# Mutating a minibinder against an Actinomycetes carrier domain

The target is a carrier domain-containing protein from Actinomycetes.

Target sequence: MTAQSTSTTDEVTAVVREFITRLSGRPGIEDDRPLISGGVLDSIAAVQMVDFVERTFHVEVTDEDLELVNFDSVRGLAALVARRVAAA

Starting binder sequence: SELERAVRLARPLYIFYEQLKEAGIDLDSLKEAIREFWRDLRRDEELFREFKEEIDFEAFERLIEEVQ

Here is the predicted structure of the unmutated complex.
């Protein structure tokens, strides 16, 4: 629940950023930093992110959502989550 | 259910495999995950039979053949 979409996006981004920090072992990752394509995370991380999103936010990631760009940055993943939460 | 989870895990494995391969990204960890998923799935004969009925198994089998 949120009073504003910006507030919801900020909360989602914080949760996603924390997860990416833990998965990568790197603090201070910029939200636009390329994760998989930039070598911060390996290829299995894409699947780990799908699992994290579905379990943490209780949403379904669809086949159409399974595009690298959605899983290649904190900002991209947070935007995907926000869309799925709003559609739920 | 165990079946729903297996089907859900298989989708991102094969969809991301093709995208990451096209992007030139190192696939070693994803390939290993695909091999482990396949091995684990086949240990449970009842689940495996049901899994084959629920997905496009021919597409998934082609992925398995490429990865091995």
């Amino acid at each position: 629940m949120t009073a504003q979409s910006t507030s919801t996006t900020d909360e989602v981004t914080a949760v996603v950023r924390e997860f990416i920090t833990r998965l990568s072992g790197r603090p201070g990752i910029e939200d636009d930093r390329p994760l998989i394509s930039g070598g911060v995370l390996d290829s299995i991380a894409a699947v780990q992110m799908v699992d994290f999103v579905e379990r943490t936010f209780h949403v379904e990631v669809t086949d159409e959502d399974l595009e690298l760009v959605n899983f290649d940055s904190v900002r991209g993943l947070a935007a995907l989550v926000a869309r799925r939460v709003a559609a739920a | 259910s165990e079946l729903e989870r297996a089907v859900r895990l298989a989708r991102p494995l094969y969809i991301f495999y093709e995208q990451l391969k096209e992007a030139g990204i190192d696939l070693d960890s994803l390939k290993e995950a695909i091999r482990e998923f396949w091995r684990d799935l086949r240990r449970d004969e009842e689940l495996f039979r049901e899994f084959k009925e629920e997905i496009d198994f021919e597409a998934f089998e082609r992925l398995i053949e490429e990865v091995q």

Every structure and every effect on binding described here is a computed prediction, not a measurement.

## Around target S43, and away from the interface

The starting design is the first incumbent, the design to beat. In its second helix, L30 rests against target S43 and hydrogen-bonds to it through the backbone. What does L30R do?

This candidate is predicted to bind far worse and is dropped. No reliable bound arrangement emerges, so its contacts are unknown. A long, charged side chain may be hard to accommodate near the target's nonpolar I44 and V47.

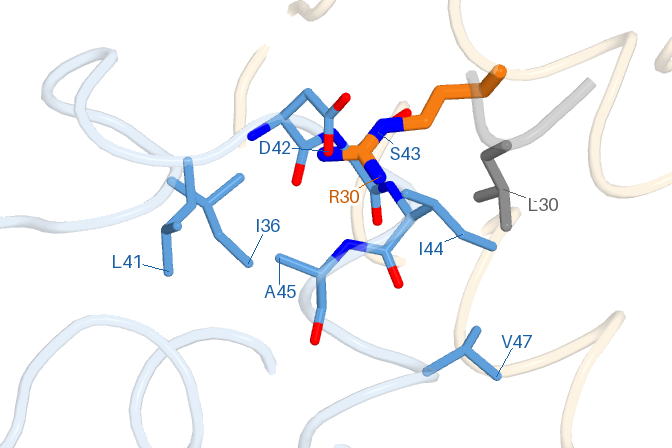
L30R overlaid on the incumbent's pose, with the old side chain gray, the new one orange, and target residues including S43, I44 and V47 blue. Each close-up shows one of several predicted models, with close polar atoms joined by dashes; the text goes by what most predictions agree on, which may be fewer bonds.

Binder E50, in the third helix, has no consistent contact with the target. Does reversing its charge with E50R matter?

Predicted binding is essentially unchanged, and the incumbent stays. The arginine finds no lasting partner on the target either, which probably explains the indifference.

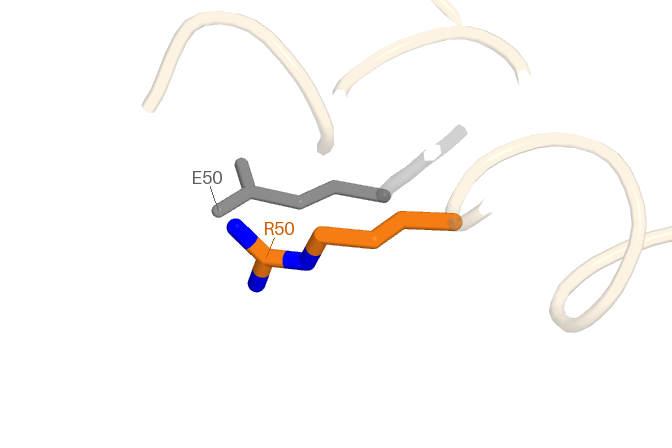
E50R, with no target residue near enough to show.

The binder's loop residue D26 makes a backbone hydrogen bond to target S43. How does D26L fare?

It is predicted to bind about as well and is not adopted. The leucine only grazes S43, the hydrogen bond disappears, and binder P12 loses contact with target V47. Neither interaction seems essential.

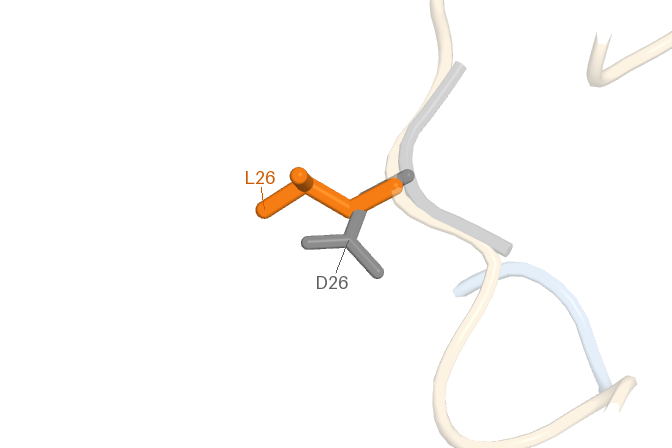
D26L, with no target residue within drawing range.

What if binder L30, which lies against target S43, stays nonpolar but grows longer through L30M?

The mutation is computed to be neutral, so leucine remains. Methionine keeps the packing and backbone hydrogen bond at S43 and also reaches target I44 and V47. Added contacts evidently need not bring a gain.

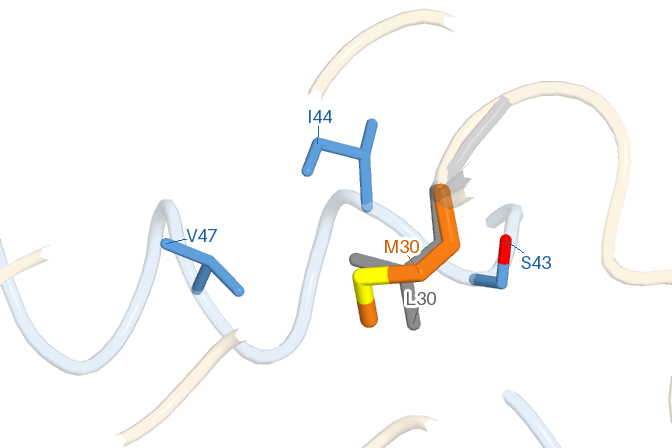
L30M beside target S43, I44 and V47.

L30P replaces the same leucine, with its backbone hydrogen bond to target S43, by a cyclic residue. What follows?

Predicted binding is sharply reduced, and the candidate is discarded. The binder can no longer be placed reliably on the target. Proline lacks a backbone NH and strains helices, so it plausibly disrupts both the hydrogen bond and the local fold.

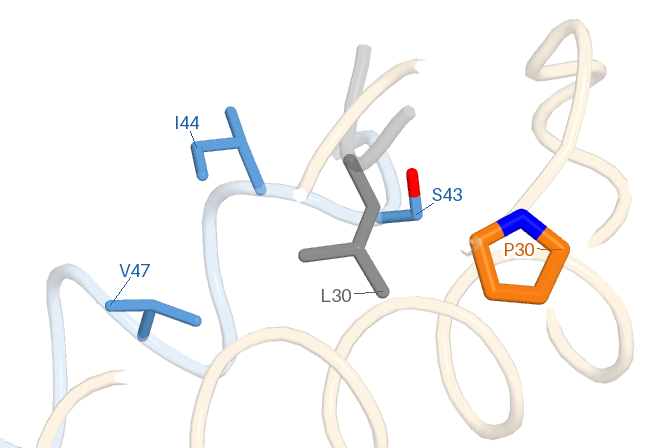
L30P overlaid on the incumbent's pose, with target S43, I44 and V47.

## The first helix and the loop that follows

Binder L20, in the first helix, touches target S43 and L68. What is the effect of L20M?

This candidate is predicted to bind better and becomes the incumbent. M20 retains both partners and adds target I36, although binder P12 loses its contact with target V47. The flexible, unbranched methionine probably fits the nonpolar surface formed by I36 and L68 more fully.

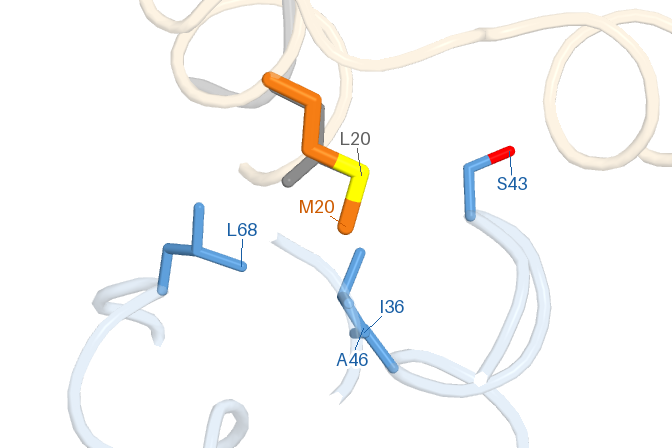
L20M among target I36, S43, A46 and L68.

With M20 in place, binder D26 still bonds to target S43 through its backbone. Does removing its charge with D26N make a difference?

Predicted binding holds steady, and the mutation is not kept. N26 makes the same hydrogen bond, as is reasonable for an interaction that does not use the side chain.

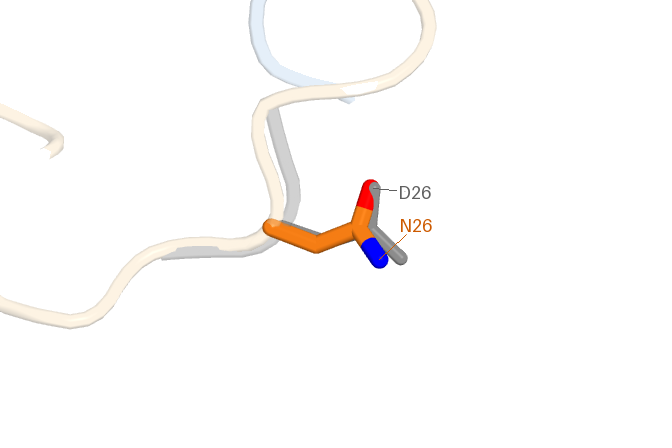
D26N, with no target residue close enough to appear.

In the incumbent, P12 of the first helix sits against target L66. What happens with P12R?

The mutation is predicted to strengthen binding and joins L20M in a new incumbent. R12 keeps the L66 contact, lies against target V50 and forms a salt bridge with target E54. Elsewhere, binder F16 gains target V47, and binder I25 gains target L68. Arginine seems suited to this spot because its hydrocarbon stem covers nonpolar residues while its charged tip reaches an acid. Removing a proline may also settle the helix, and this candidate cannot separate the two effects.

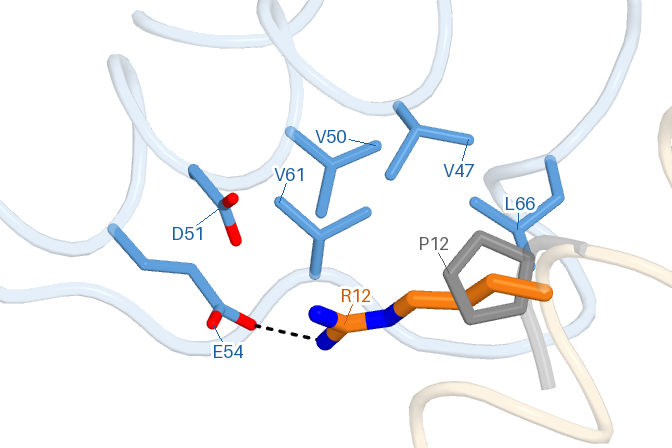
P12R with target residues including V50, E54 and L66.

## The second and third helices

Binder E50 still has no regular partner on the target. How does E50R behave alongside R12 and M20?

Again, predicted binding is about the same, and E50 is retained. R50 does not engage the target, which suggests that the gain at position 12 reflects local effects more than added positive charge.

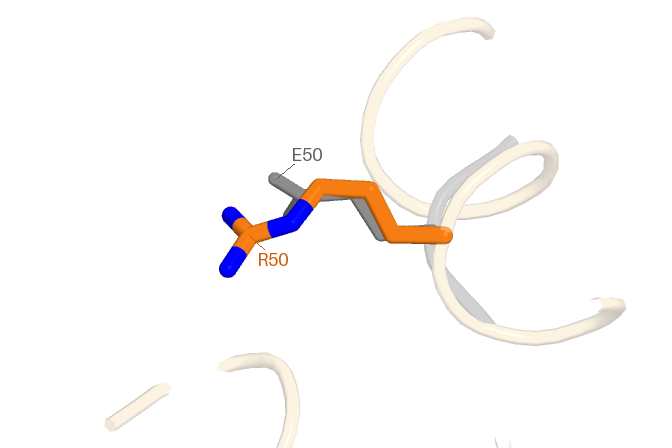
E50R, with no target residue in range.

Binder L30 keeps its packing and backbone hydrogen bond at target S43 in this incumbent. What does L30R do here?

It is computed to be strongly unfavorable and is rejected. Once more, no dependable complex emerges. The changes in the first helix apparently cannot offset an arginine at this position.

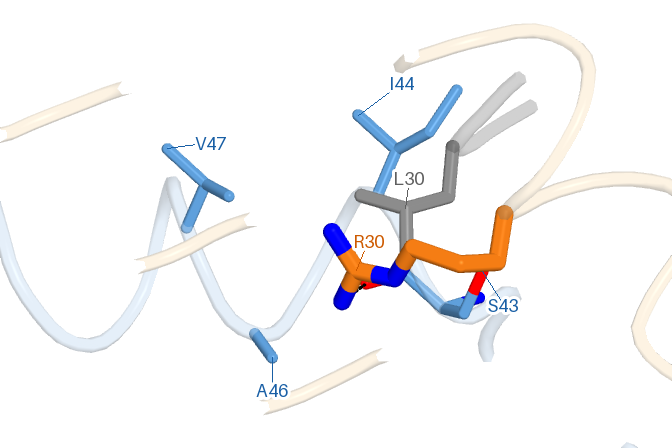
L30R near target S43, I44, A46 and V47.

How about L30V, which shortens the binder side chain lying against target S43?

The candidate is predicted to bind about as well as the incumbent, which stays. Valine preserves both interactions with S43, while binder I25 loses target L68. Since leucine, methionine and valine perform alike, position 30 appears to accept nonpolar side chains of different sizes, provided they leave the backbone NH available.

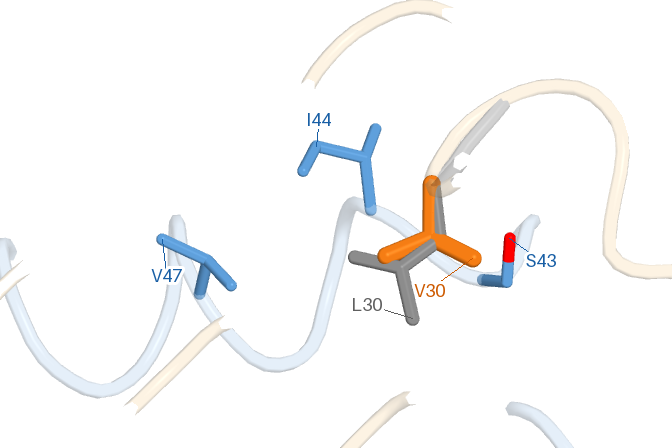
L30V next to target S43, I44 and V47.

## The binding face of the first helix

Binder L9 only brushes target V47. What comes of enlarging it with L9F?

Predicted binding is effectively unchanged, so L9 remains. The phenylalanine ring does settle against V47, but this contact may be too peripheral to matter.

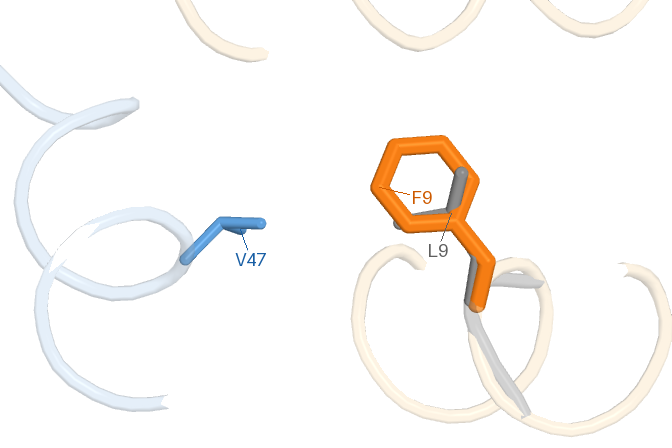
L9F beside target V47.

Binder Q19 hydrogen-bonds to the backbone of target L66 and L68 and leans on target E67. What does Q19A do?

It is computed to be neutral and is not carried forward. Alanine keeps none of those interactions, so the contacts do not explain the result. One possibility is that the glutamine's hydrogen bonds merely replace similar ones with water.

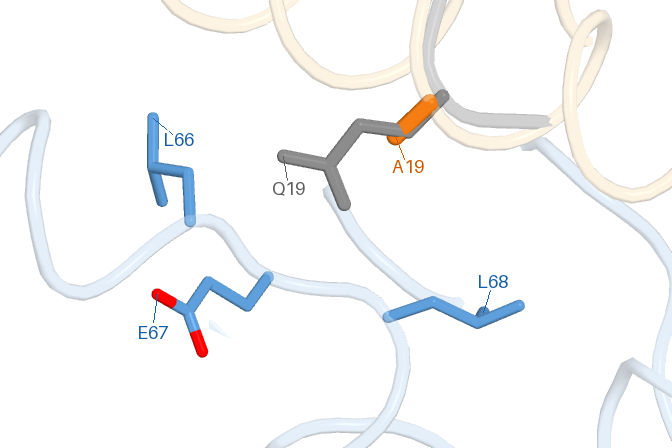
Q19A with target L66, E67 and L68.

Binder F16 nestles among target A46, V47, V50, L66 and F71. How does F16N compare?

This candidate is predicted to bind much worse, and the incumbent stands. Asparagine only skims A46, V47 and L66. Binder Q19 also loses its hydrogen bond to target L66 and its contact with E67, while binder R12 gains a hydrogen bond to the backbone of target V61. The likely problem is that a small polar side chain leaves a hydrophobic pocket unfilled.

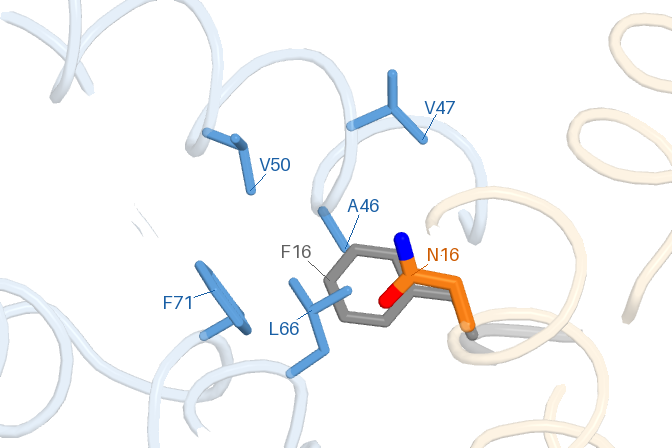
F16N among target A46, V47, V50, L66 and F71.

## The loop and the fourth helix

Binder D26 retains its backbone hydrogen bond to target S43. Does D26N act differently now that R12 is present?

Predicted binding is again unchanged, and D26 stays. The hydrogen bond persists with asparagine. Together with D26L, this suggests that the side chain here matters little.

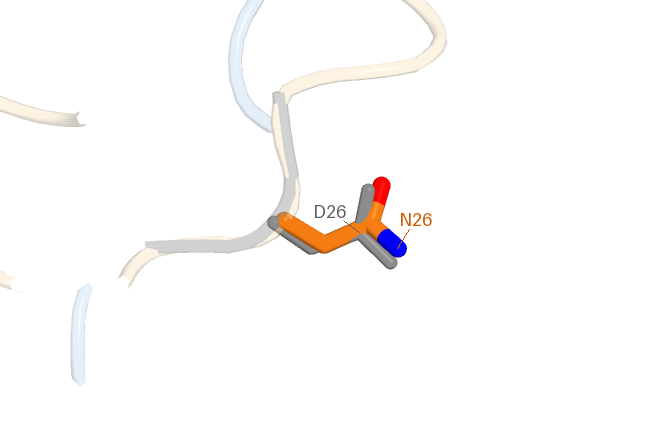
D26N, with no target residue near enough to draw.

Binder F57, in the fourth helix, makes no sustained contact with the target. What does the larger ring of F57W bring?

The mutation is computed to be neutral and is left out. Tryptophan does not engage the target either, and the binder's fold presumably accommodates it.

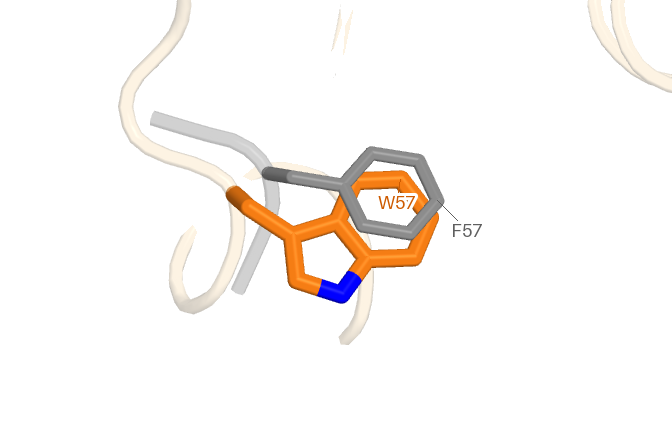
F57W, with no target residue close enough to show.

## What the target wants from a binder

The best design carries L20M and P12R, and is predicted to bind far better than the starting one.

Final binder sequence: SELERAVRLARRLYIFYEQMKEAGIDLDSLKEAIREFWRDLRRDEELFREFKEEIDFEAFERLIEEVQ

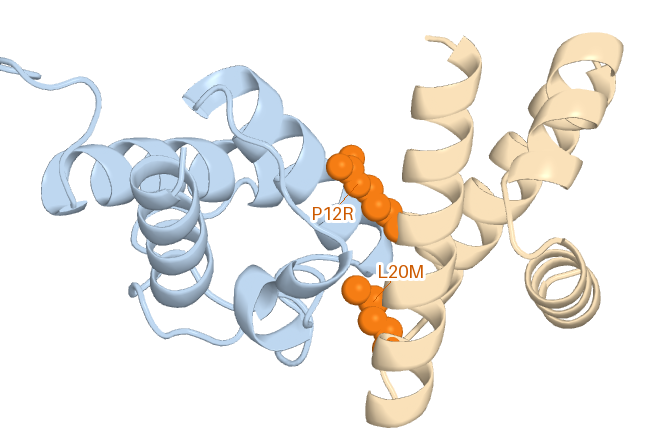
The whole final complex, with the target pale blue, the binder pale orange, and the side chains from P12R and L20M as orange spheres.

The predictions favor a large hydrophobic anchor at binder position 16, where phenylalanine meets target A46, V47, V50, L66 and F71. On either side, they prefer methionine to leucine at 20, reaching target I36, and arginine to proline at 12, covering target V50 and L66 while pairing with E54. At position 30, against target S43, leucine, methionine and valine serve about equally.

Other binder residues complete the modelled interface, though no mutation tests their importance. R8 pairs with target E54, I15 meets target D63 and L66, and I25 covers target I36, S37 and L68. Binder S29 hydrogen-bonds along target D42 to I44, and binder A33 touches I44.

The predictions argue against arginine or proline at 30, and against a small polar residue such as asparagine at 16. They show little preference among the side chains tried at 9, 19, 26, 50 and 57, even where a contact is gained or lost.